Nanobody variants against a Brevibacterium HepT-like protein

The target was a HepT-like ribonuclease domain-containing protein from Brevibacterium.

Target sequence: MDFDRANIRTELRAILRRTQSVAATAREEFSDGTASYDIAGIAIIRLASLTERAEFAIWMKLLTKDEVLSIRATRNIVAHAGYASMDDDRFWDTVTKRVPELIERLLSSEE

Starting nanobody (VHH), numbered sequentially rather than by an antibody scheme: ELQLVESGGGLVQAGGSLTVSCAASGFTLSRFIMHWSRQAPGKERELVATIFIFGITKYADTVKGRFTISRDNAKNTLYLQMNSLKPEDTAMYYCARPEPRDDDKLYWGQGTQVTVSG

Predicted starting complex, target first:
Amino acid sequence: MDFDRANIRTELRAILRRTQSVAATAREEFSDGTASYDIAGIAIIRLASLTERAEFAIWMKLLTKDEVLSIRATRNIVAHAGYASMDDDRFWDTVTKRVPELIERLLSSEE
Amino acid sequence: ELQLVESGGGLVQAGGSLTVSCAASGFTLSRFIMHWSRQAPGKERELVATIFIFGITKYADTVKGRFTISRDNAKNTLYLQMNSLKPEDTAMYYCARPEPRDDDKLYWGQGTQVTVSG
């Protein structure tokens, strides 16, 4: 196995664990200023950063342009504290459902 | 069989409100970035609102604060709620989906006419 590919898979699994930690909390506790909200933000930031690494190129083929643009748009809100523009129900759905599904697709493709 | 069908347009007095809808078939709407665009007679088509896959929204400055893009994943339908309508909002309104592998190509429907009088 390529060492760069193993590092990418390790990072993907680390992001997945963060999303699972968020999903294990209550939606009602998910708002700006809470631990689960911060963990969700970090998960998005790390995922967006992966899409910008050169060694992620083979994985980029498994993502649509719209998925990549949407990950980066969400990161921009999170990273720049633009939470006035954040829909918390959609952010919750993204982190607890959409991102895990996306990561599972990426992880299954290299086996 | 990809299809986008807009509806809900009509004649509205200035200051009024209207919601237009876009029923999508042949694809799962929530897996794509979706747009509302509009075209007034004699003008170029203008991007009005965008909803990203994960729900972040963006708006043209001319409609910001007045228009809201949303979607209902169960109905596979995109919406544009338009408030505080002005005569300048008179246009044919189109929903659109970008082609995933071609930045410049869009799929769009036939449009729905919104006419703001007064």

All structures and outcomes here were computed predictions, and none was measured in an experiment.

1. Predicted effect on affinity of I53M, in CDR2: strongly detrimental. In the starting binder, I53 lay against target D66, E67 and S70 and made a backbone hydrogen bond to S70. The mutant could not be placed reliably, which suggested that a long, flexible chain was a poor substitute for branched isoleucine. The starting design remained the incumbent.

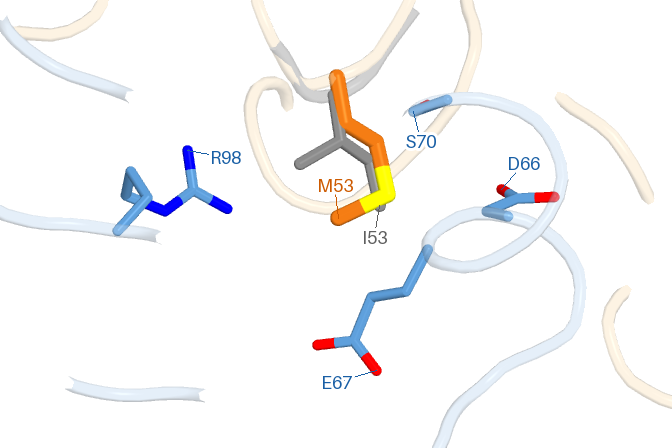
Binder replacement I53M, with the old side chain in gray, the new one in orange, and target D66, E67, S70 and R98 in blue. Throughout, dashed lines are the polar contacts of just the one model drawn; the text counts only contacts that most of the models share.

2. When it came to S30D, in CDR1, predicted binding got better. Serine had offered only a backbone hydrogen bond to target R98. Aspartate kept that bond and added a salt bridge to the same arginine, so the gain probably came from giving the side chain a way to engage R98. This mutant became the incumbent.

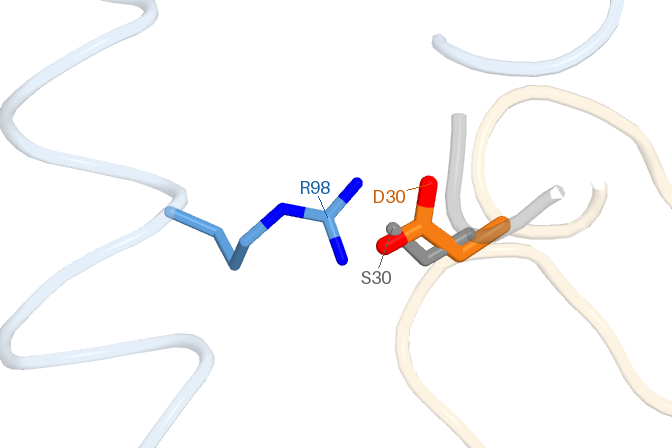
Binder replacement S30D beside target R98.

3. For the binder carrying I56V, in CDR2, the modeled association was favored over the incumbent's. Isoleucine had touched target T74, I77 and M86. Valine, one carbon smaller, kept T74 and I77 and exchanged M86 for A73, while binder F52 gained contact with target L69. The shorter side chain may have let the loop settle better against the helix. I56V was carried forward with S30D.

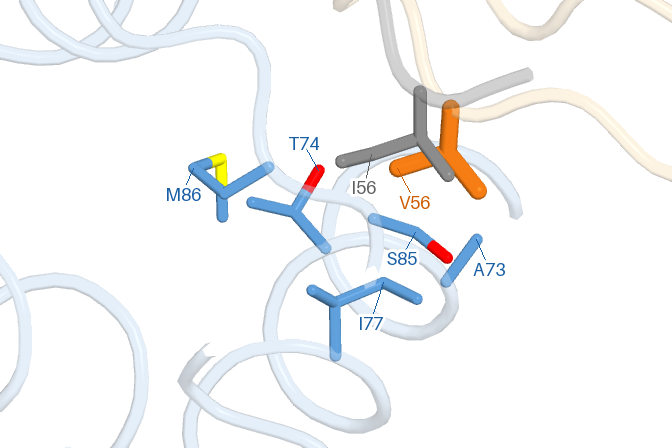
Binder replacement I56V with target A73, T74, I77, S85 and M86.

4. What was modeled next was V56Y, and it appeared to impair binding severely. Valine had fitted against target A73, T74 and I77, whereas the tyrosine mutant gave no trustworthy complex. A rigid phenol ring was probably too bulky for that stretch of helix.

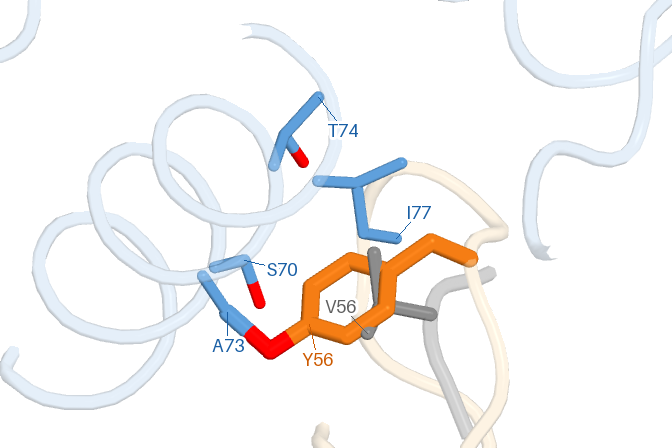
Binder replacement V56Y near target S70, A73, T74 and I77.

5. The binder bearing V56L was predicted to engage the target far less tightly than the incumbent did. Leucine still touched target A73 and I77 but lost T74. Binder F52 also lost target L69, although binder F54 gained a backbone hydrogen bond to target T94. Leucine is hydrophobic like valine but branches farther from the backbone, so shape was the likely problem.

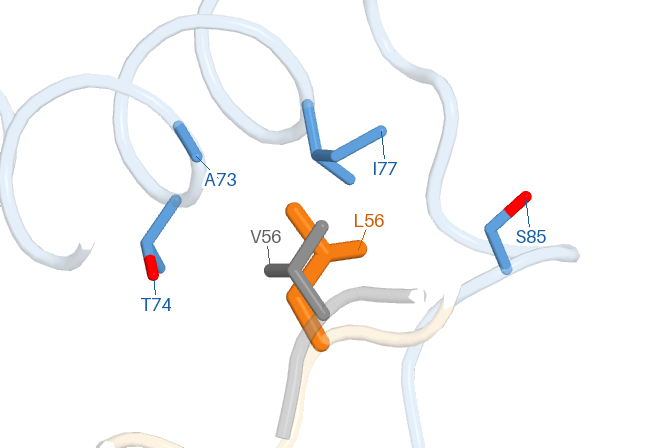
Binder replacement V56L alongside target A73, T74, I77 and S85.

6. Expected effect on affinity of V56W: highly detrimental. Tryptophan gave up target A73, hydrogen-bonded to T74 and spread across T74, I77, M86, D87, R90 and F91. Binder G55 gained a backbone hydrogen bond to target R90, but binder D30 lost its own to target R98. Accommodating the indole may have disturbed the rest of the interface more than the extra contacts repaid. V56 was retained.

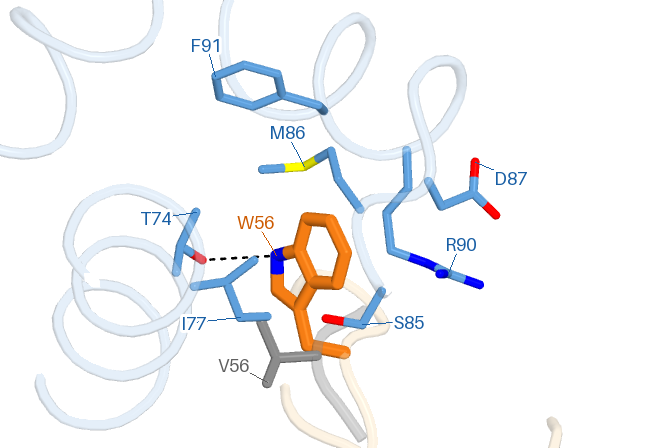
Binder replacement V56W among target T74, I77, M86, D87, R90 and F91.

7. With R31Q, in CDR1, predicted binding stayed about where it was. Binder R31 had held a positive charge near target R98. Glutamine removed that charge and only grazed target D66, E67 and R98, while binder framework residue R71 gained a backbone hydrogen bond to target R90. The apparent repulsion seemed to have cost little, and the replacement was not kept.

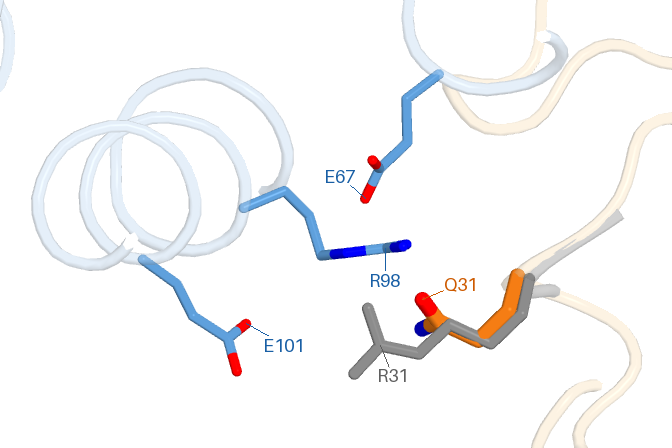
Binder replacement R31Q with target E67, R98 and E101.

8. For the binder carrying I33H, in CDR1, the computed association was heavily disfavored relative to the incumbent's. I33 had made a backbone hydrogen bond to target D66 and rested against D66 and L69. With histidine, no dependable binding arrangement emerged. A flat, polar ring presumably could not reproduce the aliphatic contact with L69.

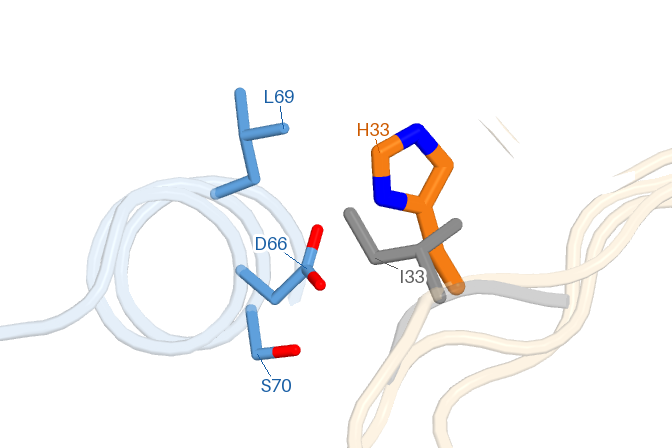
Binder replacement I33H beside target D66, L69 and S70.

9. The replacement modeled here was I33R, and it appeared to weaken binding greatly. Arginine could in principle have paired with target D66, but the mutant had no credible placement. Its long, charged side chain likely suited target L69 poorly compared with isoleucine, and target K65 may have repelled it. I33 stayed.

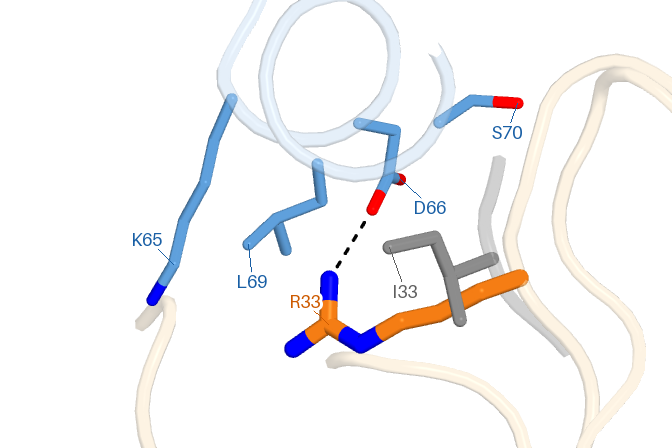
Binder replacement I33R near target K65, D66, L69 and S70.

10. The binder bearing P98A, in CDR3, was predicted to engage the target more tightly than the incumbent did. Proline and alanine both merely brushed target D66, so direct contact did not explain the gain. Farther along the loop, however, binder D104 formed a new salt bridge with target K65. Removing proline's backbone constraint may have allowed CDR3 to adjust. P98A joined S30D and I56V in the incumbent.

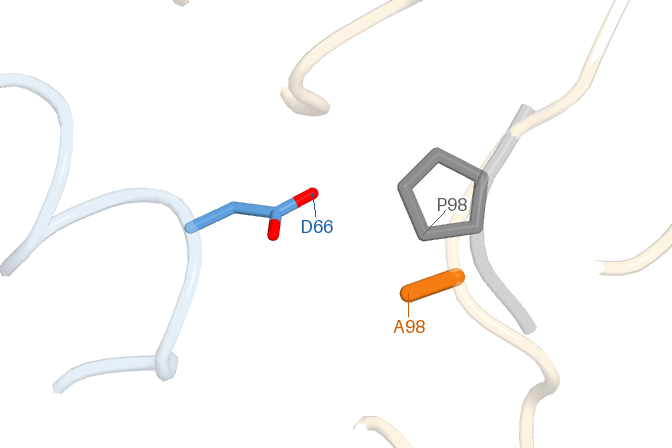
Binder replacement P98A next to target D66.

11. Computed effect on affinity of D103R, in CDR3: severely detrimental. Binder D103 had lain against target K65. The mutant adopted a different pose, with R103 hydrogen-bonded to the backbone of target A23 and T25. Putting a positive charge beside the lysine plausibly destabilized the original arrangement, and the new bonds did not appear to compensate.

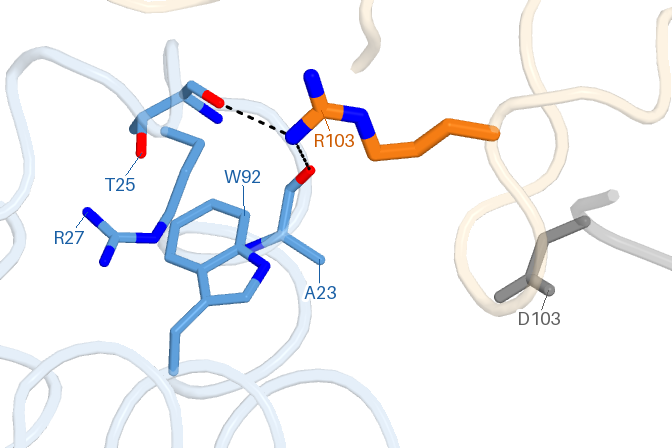
Binder replacement D103R, with the old binder laid onto the new pose and target A23, T25, R27 and W92 drawn.

12. As for D30I, in CDR1, modeled binding remained roughly unchanged. Isoleucine kept the backbone hydrogen bond to target R98 and traded the salt bridge for packing against that residue. Binder R31 also ceased to hold its charge near R98. Arginine has a hydrocarbon stem as well as a charged tip, so either kind of contact could apparently serve. The incumbent kept D30.

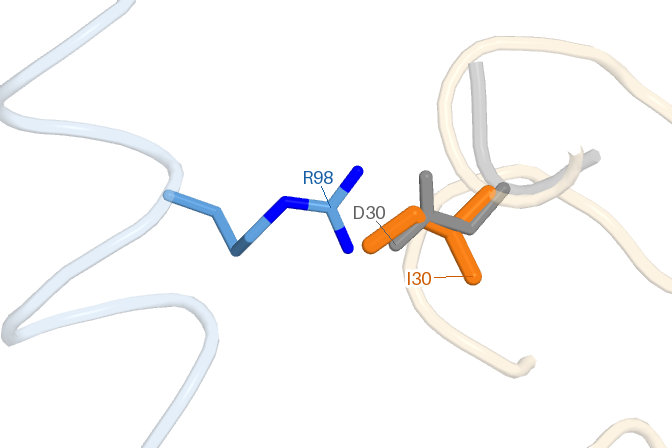
Binder replacement D30I beside target R98.

13. For the binder carrying F54E, in CDR2, the predicted association was strongly disfavored relative to the incumbent's. The phenyl ring had nestled among target S70, I71, T94 and R98, and the glutamate mutant could not be positioned with confidence. Any attraction to R98 was probably outweighed by the lost ring packing and the cost of partly burying a carboxylate near I71.

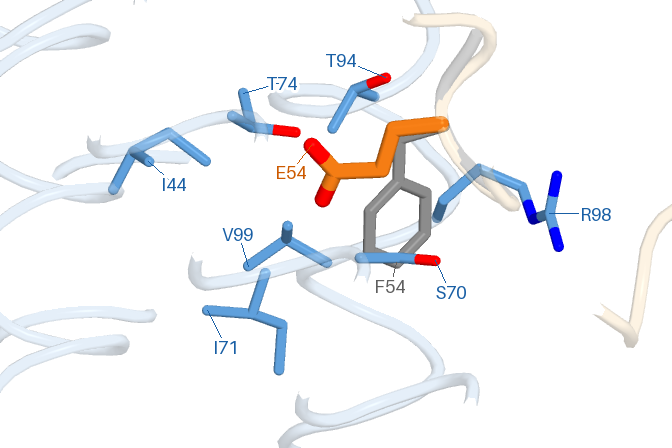
The F54E mutant laid onto the earlier design's pose, with target I44, S70, I71, T74, T94, R98 and V99.

14. What was modeled in this case was I53K, in CDR2, and it appeared to impair binding badly. Isoleucine's contacts with target D66, E67 and S70 gave way to an uncertain pose, even though lysine complemented the two acids in charge. Together with I53M, this suggested that the site depended on a compact, branched shape that neither long side chain supplied.

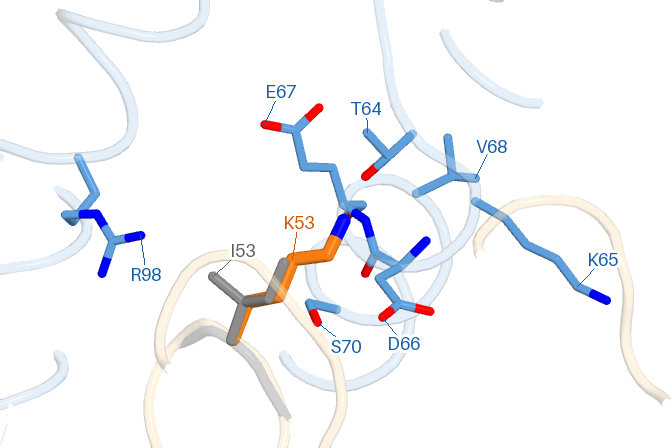
The I53K mutant laid onto the earlier design's pose, with target K65, D66, E67, S70 and R98.

15. The binder bearing F54Q was computed to engage the target much less tightly than the incumbent did. Where phenylalanine had contacted target S70, I71, T94 and R98, glutamine yielded no reliable complex. Because this neutral side chain also fared poorly, charge alone was unlikely to explain F54E. Loss of the hydrophobic ring was the common factor.

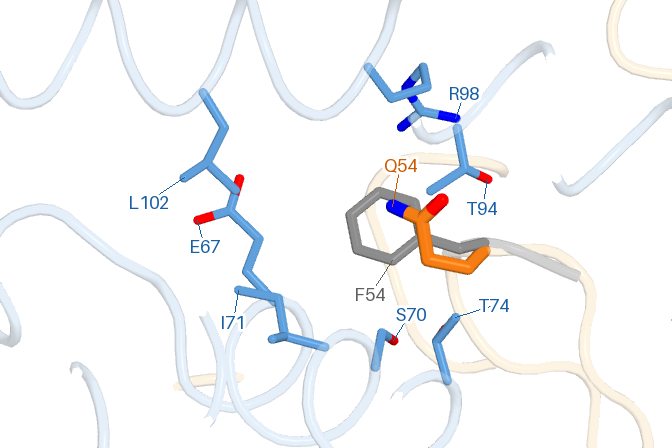
The F54Q mutant laid onto the earlier design's pose, with target S70, I71, T74, T94, R98 and L102.

16. Effect on affinity of D104S, in CDR3: essentially none expected. Aspartate had formed a salt bridge with target K65, and serine made no persistent contact with the target. The bridge therefore seemed dispensable, perhaps because water competed for both charges. This also cast doubt on it as the source of the P98A gain. The incumbent retained D104.

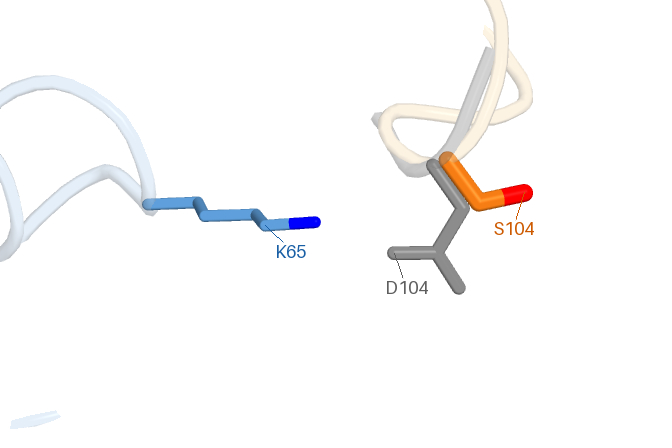
Binder replacement D104S near target K65.

17. When it came to F54Y, predicted binding held about level. Tyrosine lay against the same target residues as phenylalanine had: S70, I71, T94 and R98. The shared six-membered ring apparently preserved the fit, and the hydroxyl was tolerated without adding a hydrogen bond to the target. F54 was kept.

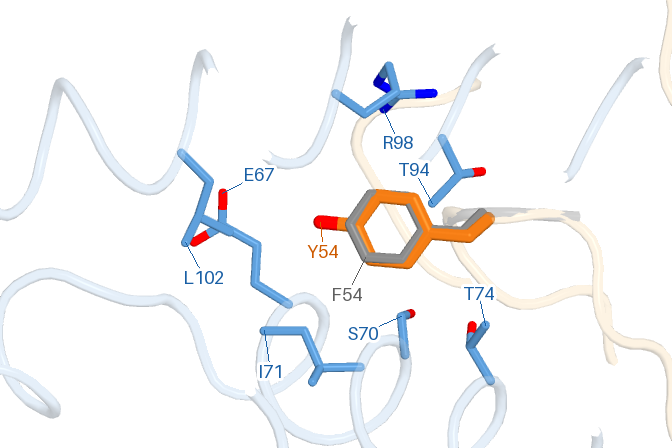
Binder replacement F54Y among target E67, S70, I71, T74, T94, R98 and L102.

18. For the binder carrying F54W, the modeled association was sharply disfavored relative to the incumbent's. Tryptophan retained target I71, T94 and R98 and reached I44, T74 and V99, but lost S70. Binder R31 no longer lay close to target R98. The larger ring may have shifted the binder out of its favored seating, and, as with V56W, wider contact did not mean a better design.

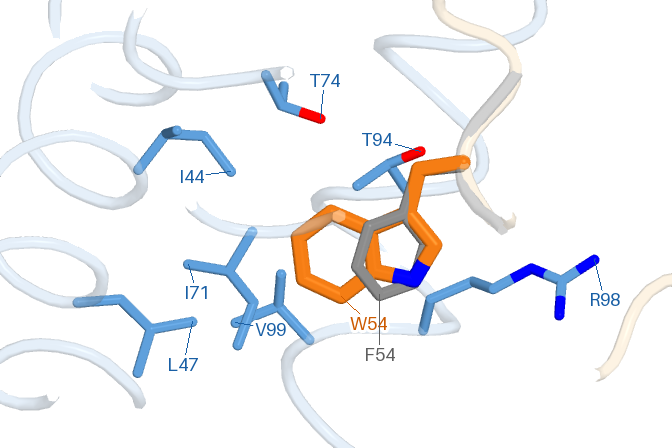
Binder replacement F54W with target I44, L47, I71, T74, T94, R98 and V99.

19. The binder bearing R31S, in CDR1, was predicted to engage the target about as tightly as the incumbent did. Arginine had been near the like charges of target R98 and R105, while serine had no lasting target contact. In agreement with R31Q, this side chain seemed to matter little, and the incumbent was unchanged.

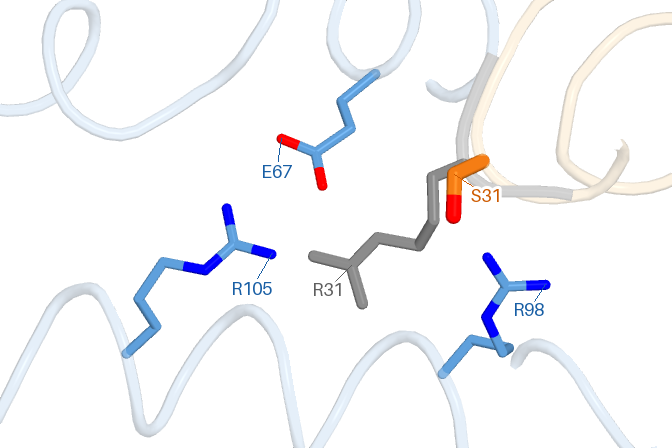
Binder replacement R31S alongside target E67, R98 and R105.

The best design overall was mutant 10, carrying S30D, I56V and P98A. It ranked far above the starting nanobody, and its interface was predicted with confidence.

Final sequence: ELQLVESGGGLVQAGGSLTVSCAASGFTLDRFIMHWSRQAPGKERELVATIFIFGVTKYADTVKGRFTISRDNAKNTLYLQMNSLKPEDTAMYYCARAEPRDDDKLYWGQGTQVTVSG

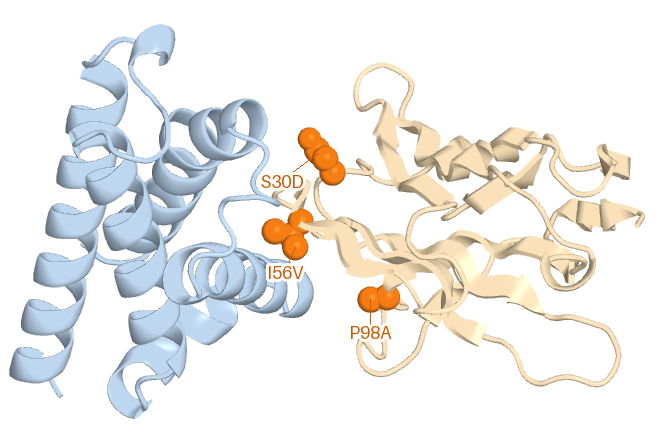
The whole final complex, with the target in pale blue, the binder in pale orange and the side chains that differ from the start as orange spheres.

Against this helical target surface, the predictions favored a closely fitted hydrophobic patch made from CDR2 and part of CDR1. Binder position 53 did best with isoleucine against target D66, E67 and S70, as did position 33 against target D66 and L69. Binder position 54 called for phenylalanine or tyrosine among target S70, I71, T94 and R98, and position 56 for small, beta-branched valine on target A73, T74 and I77. Binder F52 completed the patch on target L69, S70 and A73, but was never varied.

Around that patch, the predictions favored a side chain at binder position 30 that engaged target R98, either by charge or by packing. In CDR3 they preferred alanine to proline at position 98, and aspartate to arginine at position 103, beside target K65. Binder positions 31 and 104 tolerated the neutral polar replacements tried.

The predictions argued against leucine or aromatic rings at binder position 56, glutamate, glutamine or tryptophan at 54, long flexible chains at 53, histidine or arginine at 33, and charge reversal at 103. Within the patch, size and shape appeared to count for more than extra contacts or a charge opposite to a nearby target residue.